The target is a helix-turn-helix protein from Nocardioides.

Target sequence: MDKADHGKRLKAAMASHGVSNEALADAIDVGKKTVYNWRAGHTMPSESDRAKLRDLLGAYDYAGDPVEAAVYRSELSEDRQHVVVGFYLRQLREQRAEEAS

Starting nanobody, numbered sequentially along its chain: QVQLQESGGGLVQPGGSLRLSCAASGSDIRDYNVGWYRQPPGKQREWVATISSSGNTYYADSVKGRFAISRDNAKNTVYLQMNDLKPEDTAVYYCNAKLGFDHSWGQGTQVTVSS

Backbone model:
């Protein structure tokens, strides 16, 4: 996962959880510029910081699914990309729950 | 899907305490990240606190040291203990449970801090 894709996923997860740049920086004890740089795709968080982000925001940085990756590289706007990925992952979860019963 | 029901709101004087409860049904609350949010009169909803599925807690700076989020797995319930309440804490408080894209909101409980 490159820095730009990570930054897009981080922005989406923060919006979904209603957590501002300042709130996130304070919650996980990092600088506001650090959060800005992660969101902008200029830098990657350390593994330690990434673990805190996953804990607070969920597995926002999941990169292994080829369908999800293809949607994020599509011509769709960022908001529409998140809608499509959300629907796809929900369908997979429901299918897996049905198979487990 | 998880269903959430808040309780414990009310009218309290400044400096007072309240404990909000978020009772879950339909799923095990341990699997979810559970957050408290509040909407002050005439303002946007804002994040207050989260307890992660791992048990770690996170707080907005405005409530650190005054509020404590906790979870009782046996009762399938998340609590928000609110101490040293101030008029600016007046809001409707909502709980939210998230597991991936599966999420639920409670209905909200009113907290009013007034002399």
């Amino acid at each position: 996962m490159d820095k730009a894709d990570h930054g897009k996923r981080l922005k989406a997860a923060m919006a979904s959880h209603g957590v501002s740049n300042e709130a996130l920086a304070d919650a996980i004890d990092v600088g506001k510029k650090t959060v800005y740089n992660w969101r902008a795709g200029h830098t990657m968080p350390s593994e330690s910081d990434r673990a805190k982000l996953r804990d607070l925001l969920g597995a926002y940085d999941y990169a292994g699914d080829p369908v999800e990756a293809a949607v994020y590289r599509s011509e769709l706007s960022e908001d529409r990309q998140h809608v499509v990925v959300g629907f796809y992952l929900r369908q997979l979860r429901e299918q897996r729950a049905e198979e487990a019963s | 899907q998880v269903q959430l029901q808040e309780s414990g709101g009310g009218l309290v004087q400044p400096g007072g305490s309240l404990r909000l409860s978020c009772a879950a049904s339909g799923s095990d609350i341990r699997d979810y990240n559970v957050g408290w949010y509040r909407q002050p009169p005439g303002k946007q909803r804002e994040w207050v606190a989260t307890i992660s599925s791992s048990g770690n807690t996170y707080y907005a700076d405005s409530v650190k040291g005054r509020f404590a989020i906790s979870r009782d797995n046996a009762k399938n319930t998340v609590y928000l203990q609110m101490n040293d309440l101030k008029p600016e804490d007046t809001a409707v408080y909502y709980c939210n449970a998230k597991l991936g894209f599966d999420h639920s909101w409670g209905q909200g409980t009113q907290v009013t801090v007034s002399s």

Every structure and binding effect described here is computed, and however plausible, none has been measured.

## Candidate 1

Problem: The binder's Tyr58, in CDR2, hydrogen-bonds to target Asp55 and rests against it and Leu56, while Phe101, in CDR3, touches target Val85, Gly86 and Leu89. What does Y58V+F101G do?

Solution: The pair is predicted to destabilize the complex greatly, and no reliable pose emerges. Removing two aromatic rings probably costs much contact surface, though their shares cannot be separated.

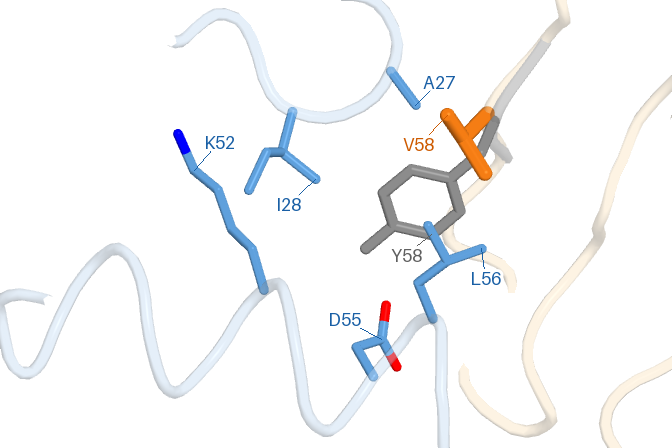
Y58V is laid onto the parent pose near target Asp55 and Leu56, with the old side chain gray, the new one orange and target residues blue. Each close-up shows one of several predicted models, with close polar atoms joined by dashes; the text follows the consensus of the predictions, so the two can differ.

## Candidate 2

Problem: In CDR2, Thr50 touches target Leu56, and Asn56 hydrogen-bonds to target Asp55. How does T50L+N56K fare?

Solution: It is predicted to be severely damaging, leaving the binder's placement uncertain. Leucine beside leucine and lysine beside aspartate sound compatible, but either longer side chain may lack room.

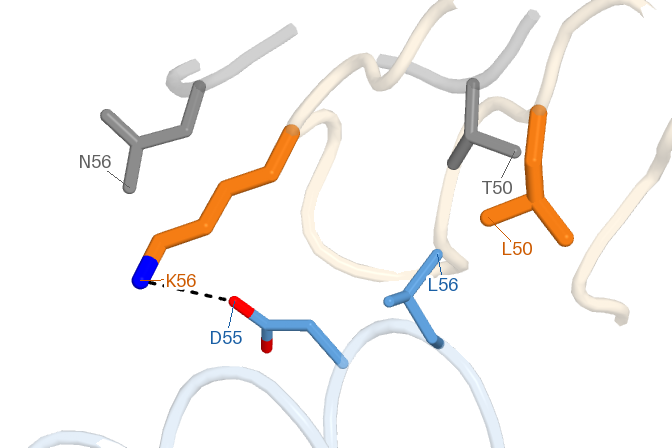
T50L+N56K is shown with target Asp55 and Leu56.

## Candidate 3

Problem: Y58T keeps a hydroxyl where the binder's tyrosine meets target Asp55 and Leu56. What follows?

Solution: Strong destabilization of the complex is predicted, with no dependable pose. Threonine is probably too short to reproduce either the hydrogen bond or the ring's packing.

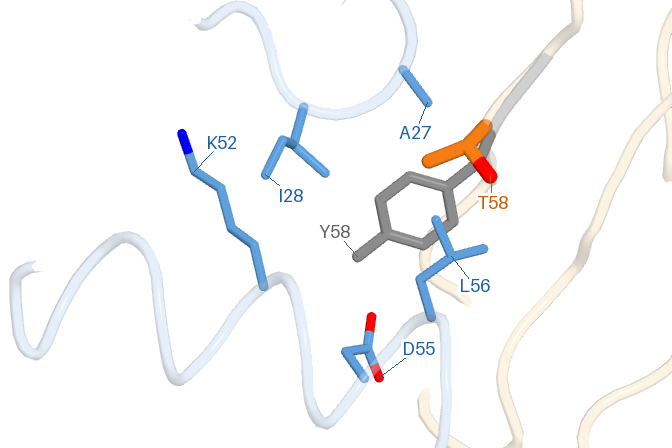
Y58T is overlaid on the parent pose beside target Lys52, Asp55 and Leu56.

## Candidate 4

Problem: What if the same binder tyrosine, lying against target Asp55 and Leu56, becomes proline through Y58P?

Solution: This edit is predicted to be very damaging, and the binder finds no clear seat. Proline lacks the aromatic ring and hydroxyl, and may also distort the strand.

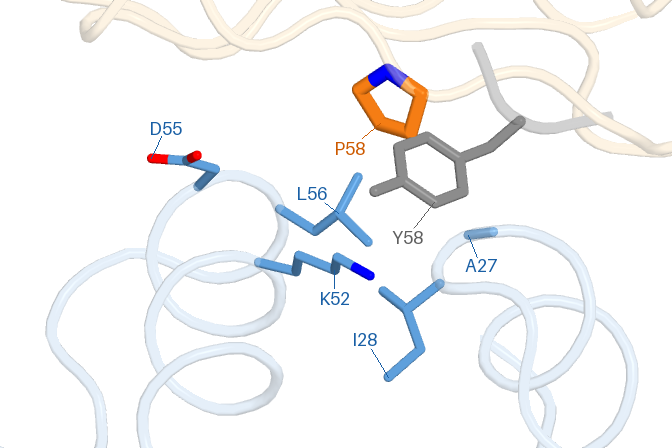
Y58P appears with target Ile28, Asp55 and Leu56.

## Candidate 5

Problem: Asn33, in CDR1, hydrogen-bonds to the backbone of target Asp55 and Leu56, the patch that binder Thr50 and Tyr58 also touch. What comes of N33D+T50D+Y58P?

Solution: The trio is predicted to destabilize the complex severely, and its contacts cannot be assigned. Y58P suffices for a large loss, so repulsion between the new aspartates and target Asp55 is only a possibility.

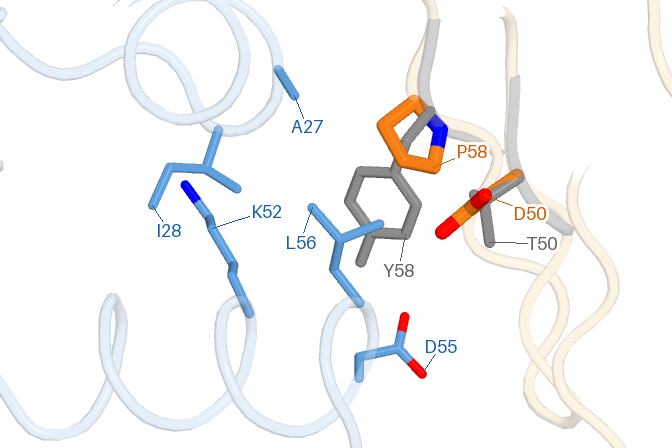
T50D+Y58P is laid onto the parent pose near target Asp55 and Leu56.

## Candidate 6

Problem: Asp102, in CDR3, only grazes target Arg93. Does D102Y change anything?

Solution: It is predicted to be tolerated, with no real gain, so the parent sequence stays. Tyr102 settles against target His82, but binder Phe101 loses target Gly86 and Leu89, and these changes may cancel.

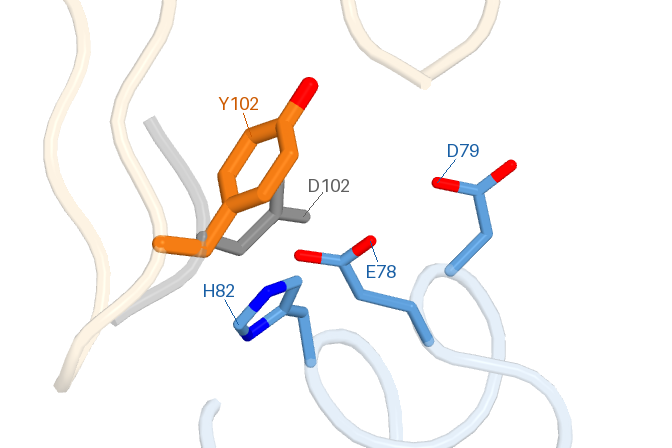
D102Y is shown near target Glu78, Asp79 and His82, with the old binder laid onto the new pose.

## Candidate 7

Problem: Binder Tyr58 bonds to target Asp55, Lys98 in CDR3 leans on target His17, and Phe101 touches target Val85, Gly86 and Leu89. What should we expect of Y58F+K98Y+F101I?

Solution: The combination is predicted to be damaging, though less so than the earlier Tyr58 replacements. No trustworthy pose results. Phenylalanine may preserve some packing while losing the hydrogen bond, but the accompanying edits cloud that reading.

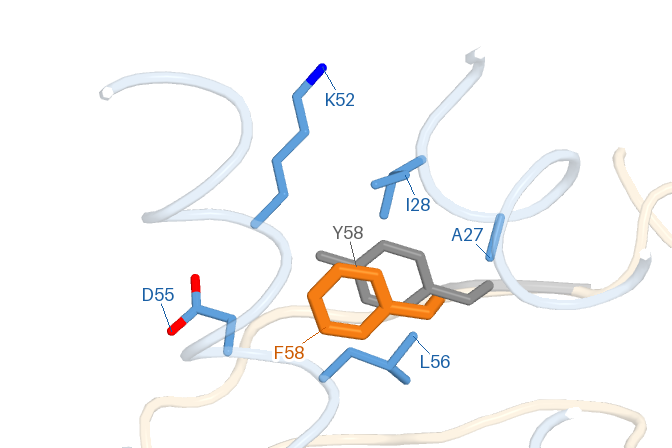
Y58F is drawn beside target Lys52, Asp55 and Leu56.

## Candidate 8

Problem: Binder Asn56 touches and hydrogen-bonds to target Asp55. How does the complex respond to N56Y?

Solution: The edit is predicted to destabilize it greatly, leaving no settled arrangement. As with lysine here, a longer side chain may be unable to fit where asparagine bonds at close range.

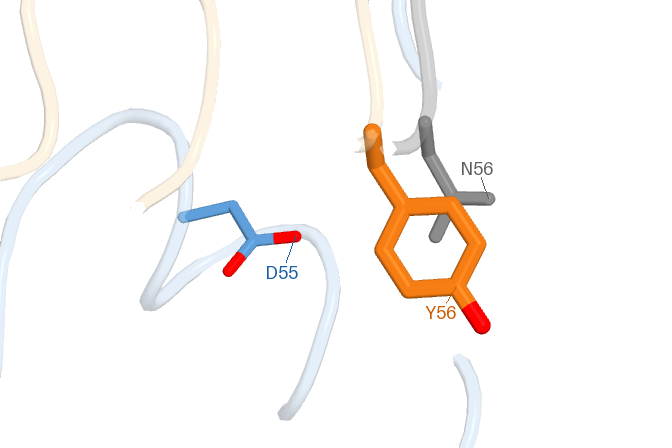
N56Y appears next to target Asp55.

## Candidate 9

Problem: Binder Lys98 rests against target His17. What happens when K98G removes its side chain?

Solution: The edit is predicted to stabilize the complex and enters the parent sequence. Gly98 makes no lasting contact, but binder His103 now reaches target His17, and Phe101 trades target Gly86 for Ala12 and Ala13. Lysine's charge may suit this spot poorly, and its removal may let CDR3 resettle.

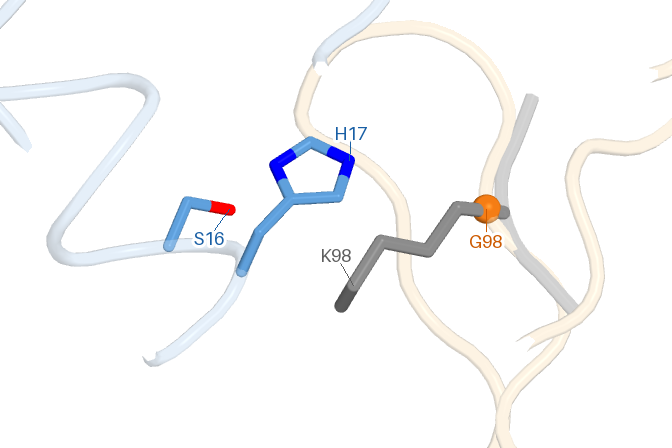
K98G is shown with target Ser16 and His17.

## Candidate 10

Problem: Binder Gly98 has no steady partner, and Gly100 only brushes target His17. What does G98F+G100V bring?

Solution: The pair is predicted to be advantageous, and both edits are kept. The pose shifts, with Phe98 lying against target His17, Leu56, Leu57 and Gly58, while Val100 skims target Leu57, Ala59, Glu68 and Leu89. In the framework, Tyr37 now bonds to the side chain of target His17 instead of its backbone, and Trp47 exchanges target Ala23 for Leu56. An uncharged ring plausibly fills this largely nonpolar patch better than lysine or glycine, although neither edit is tested alone.

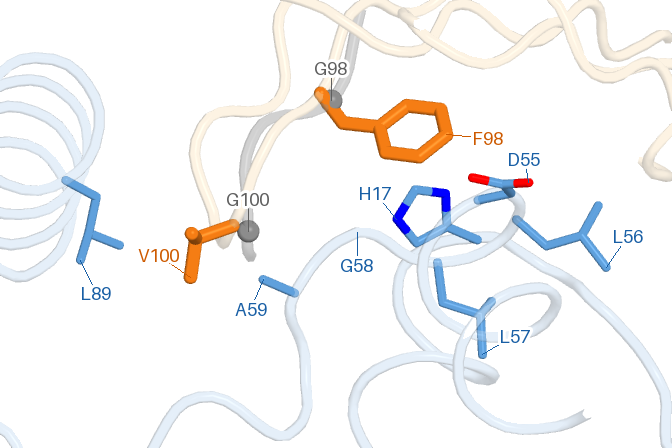
G98F+G100V is shown near target His17, Leu56, Leu57 and Ala59, with the old binder laid onto the new pose.

## Candidate 11

Problem: His103, in CDR3, hydrogen-bonds to target Ser16 and touches target His17. How much does H103N matter?

Solution: The prediction is that it is tolerated, with essentially no change, and it is not adopted. Asn103 retains only a glancing contact with target Ser16, suggesting that the histidine's contacts contribute little.

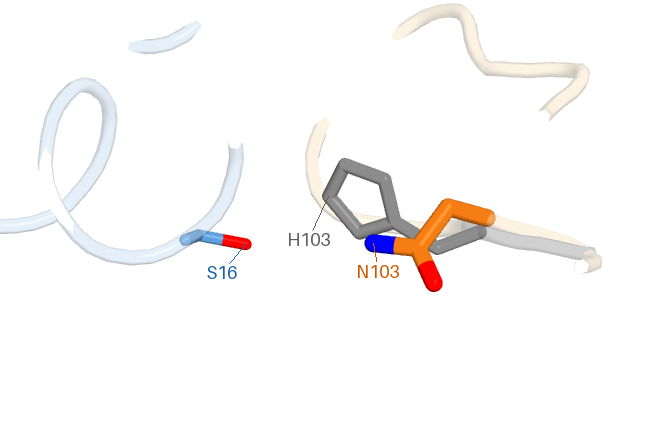
H103N appears beside target Ser16, with the old binder superposed on the new pose.

## Candidate 12

Problem: Binder Tyr58 now lies against target Ile28, Lys52, Asp55 and Leu56, still bonding to Asp55. What does Y58S do in this setting?

Solution: It is predicted to be highly damaging, and no convincing pose remains. Serine, like threonine, probably lacks the reach and surface of tyrosine, and the remodelled CDR3 does not appear to compensate.

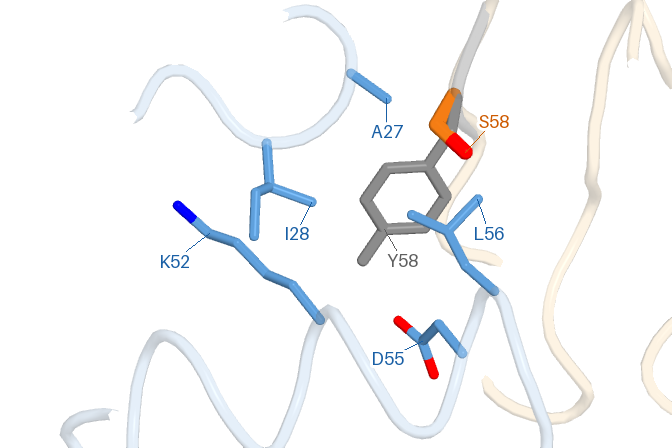
Y58S is laid onto the parent pose among target Ile28, Lys52, Asp55 and Leu56.

## Candidate 13

Problem: Asp31, in CDR1, forms a salt bridge with target Arg90. Binder Thr50 touches target Leu56, and Val100 skims target Leu57, Ala59, Glu68 and Leu89. Where does D31Q+T50Y+V100M lead?

Solution: These edits are predicted to destabilize the complex sharply, leaving the new contacts unknown. The lost salt bridge and crowding at binder position 50 are both plausible causes, but neither is isolated.

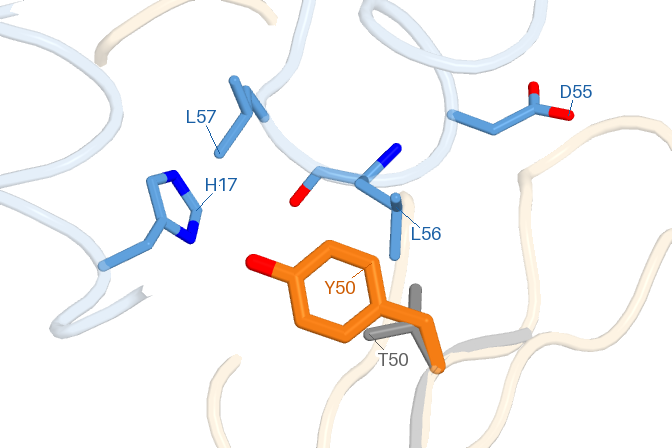
T50Y is overlaid on the parent pose near target His17, Asp55 and Leu56.

## Candidate 14

Problem: In CDR3, Phe98 covers target His17, Leu56, Leu57 and Gly58, Leu99 shares a backbone hydrogen bond with target Ala59, and His103 engages target Ser16 and His17. What of F98Y+L99I+H103Y?

Solution: Together they are predicted to be very damaging. Tyr98 keeps the ring's contacts and adds hydrogen bonds to the backbone of target Asp55 and Leu56, but Ile99 loses the backbone pairing and Tyr103 holds no contact. Those losses, or the cost of burying a hydroxyl, may outweigh the new bonds.

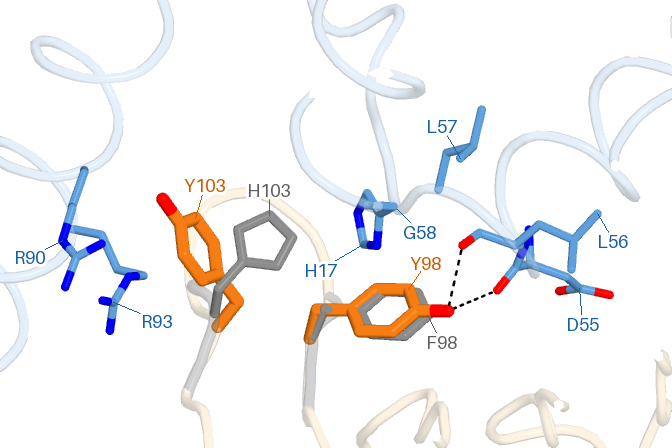
F98Y+H103Y is shown with target His17, Asp55, Leu56 and Arg93, with the old binder laid onto the new pose.

## Candidate 15

Problem: Ser52, in CDR2, sits against target Asp55. What is the effect of S52D?

Solution: A large destabilization of the complex is predicted, and the binder cannot be placed reliably. The likely cause is repulsion between neighbouring carboxylates.

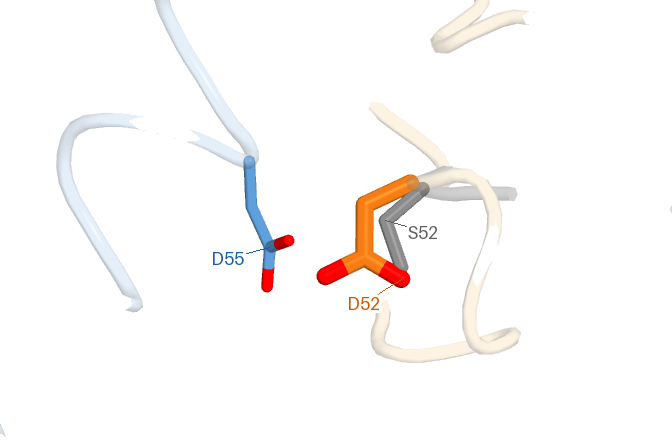
S52D is laid onto the parent pose beside target Asp55.

## Candidate 16

Problem: Binder Phe101 now touches target Tyr72 and His82, while Asp102 has no regular partner. How does F101I+D102V turn out?

Solution: The pair is predicted to stabilize the complex and joins the parent sequence. Neither new residue contacts the target consistently. Binder Trp47 gains a backbone hydrogen bond with target Gly18, and His103 loses its bond to target Ser16. The local contacts do not explain the gain, which may be indirect.

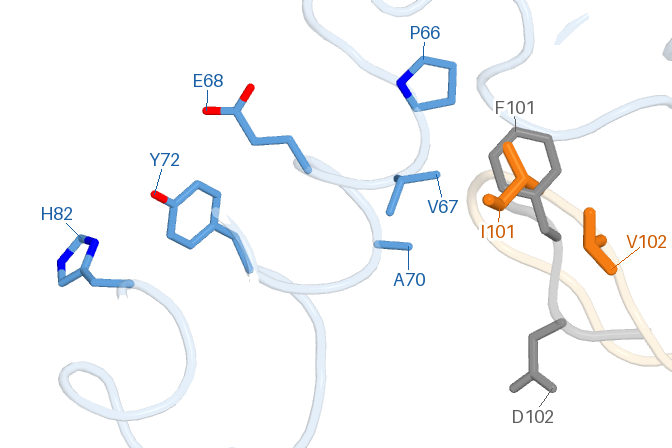
F101I+D102V is drawn with target Glu68, Tyr72 and His82.

## Candidate 17

Problem: In CDR1, Tyr32 makes no steady contact and Asn33 bonds to the backbone of target Arg54 and Asp55. Tyr59, in CDR2, grazes target Ala27. What results from Y32R+N33S+Y59L?

Solution: The set is predicted to be advantageous and is carried forward. Arg32 brushes target Val83, Ser33 keeps only the bond to target Asp55, and Leu59 has no lasting contact. These contacts offer no clear explanation, and no single edit can take the credit.

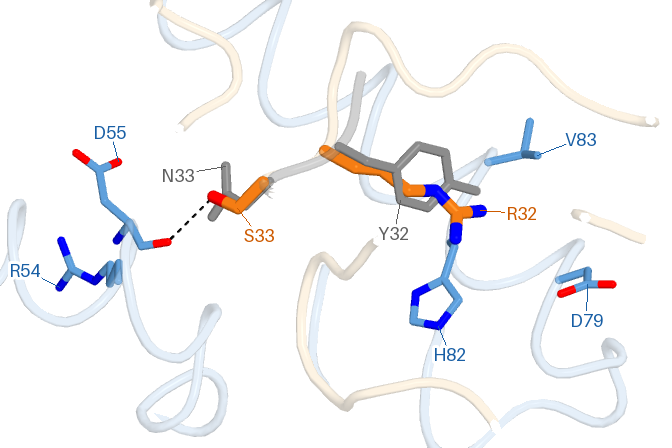
Y32R+N33S is shown near target Arg54, Asp55 and Val83, with the old binder laid onto the new pose.

## What the target wants

The best design carries Y32R+N33S+Y59L+K98F+G100V+F101I+D102V and is predicted to form a far more stable complex than the starting nanobody, with a confidently modelled interface.

Final sequence: QVQLQESGGGLVQPGGSLRLSCAASGSDIRDRSVGWYRQPPGKQREWVATISSSGNTYLADSVKGRFAISRDNAKNTVYLQMNDLKPEDTAVYYCNAFLVIVHSWGQGTQVTVSS

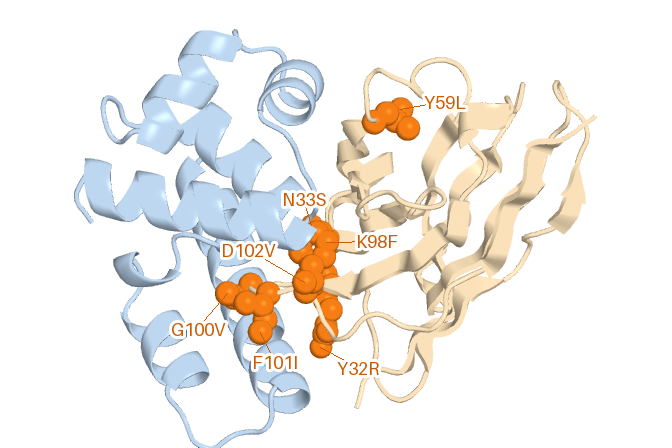
The whole final complex shows the target in pale blue and the binder in pale orange, with side chains that differ from the start as orange spheres.

The predictions favor a close CDR2 fit around target Asp55 and Leu56. Binder Tyr58 has the strongest support, supplying both an aromatic face and a hydrogen bond. Around it, compact, neutral, polar residues are preferred: Thr50, Ser52 and Asn56, with Ser33 in CDR1 bonding to the target backbone.

In CDR3, the predictions favor a nonpolar ring at position 98, where phenylalanine spans target His17 and Leu56 to Gly58. In the final model, binder Leu99 pairs with the backbone of target Ala59, Val100 rests on target Ala59, Tyr62 and Tyr72, and Val102 reaches target Ser16 and His17. Framework Tyr37 and Trp47 hold target His17 to Val19, and binder Asp31 pairs with target Arg90, though none of these three is tested alone.

The predictions argue against shrinking binder Tyr58, placing an acid beside target Asp55, or keeping lysine at binder position 98. They also disfavor bulk at binder position 56 and, less certainly, 50. Added hydrogen bonds offer no assurance of a predicted gain when existing contacts are lost along the way.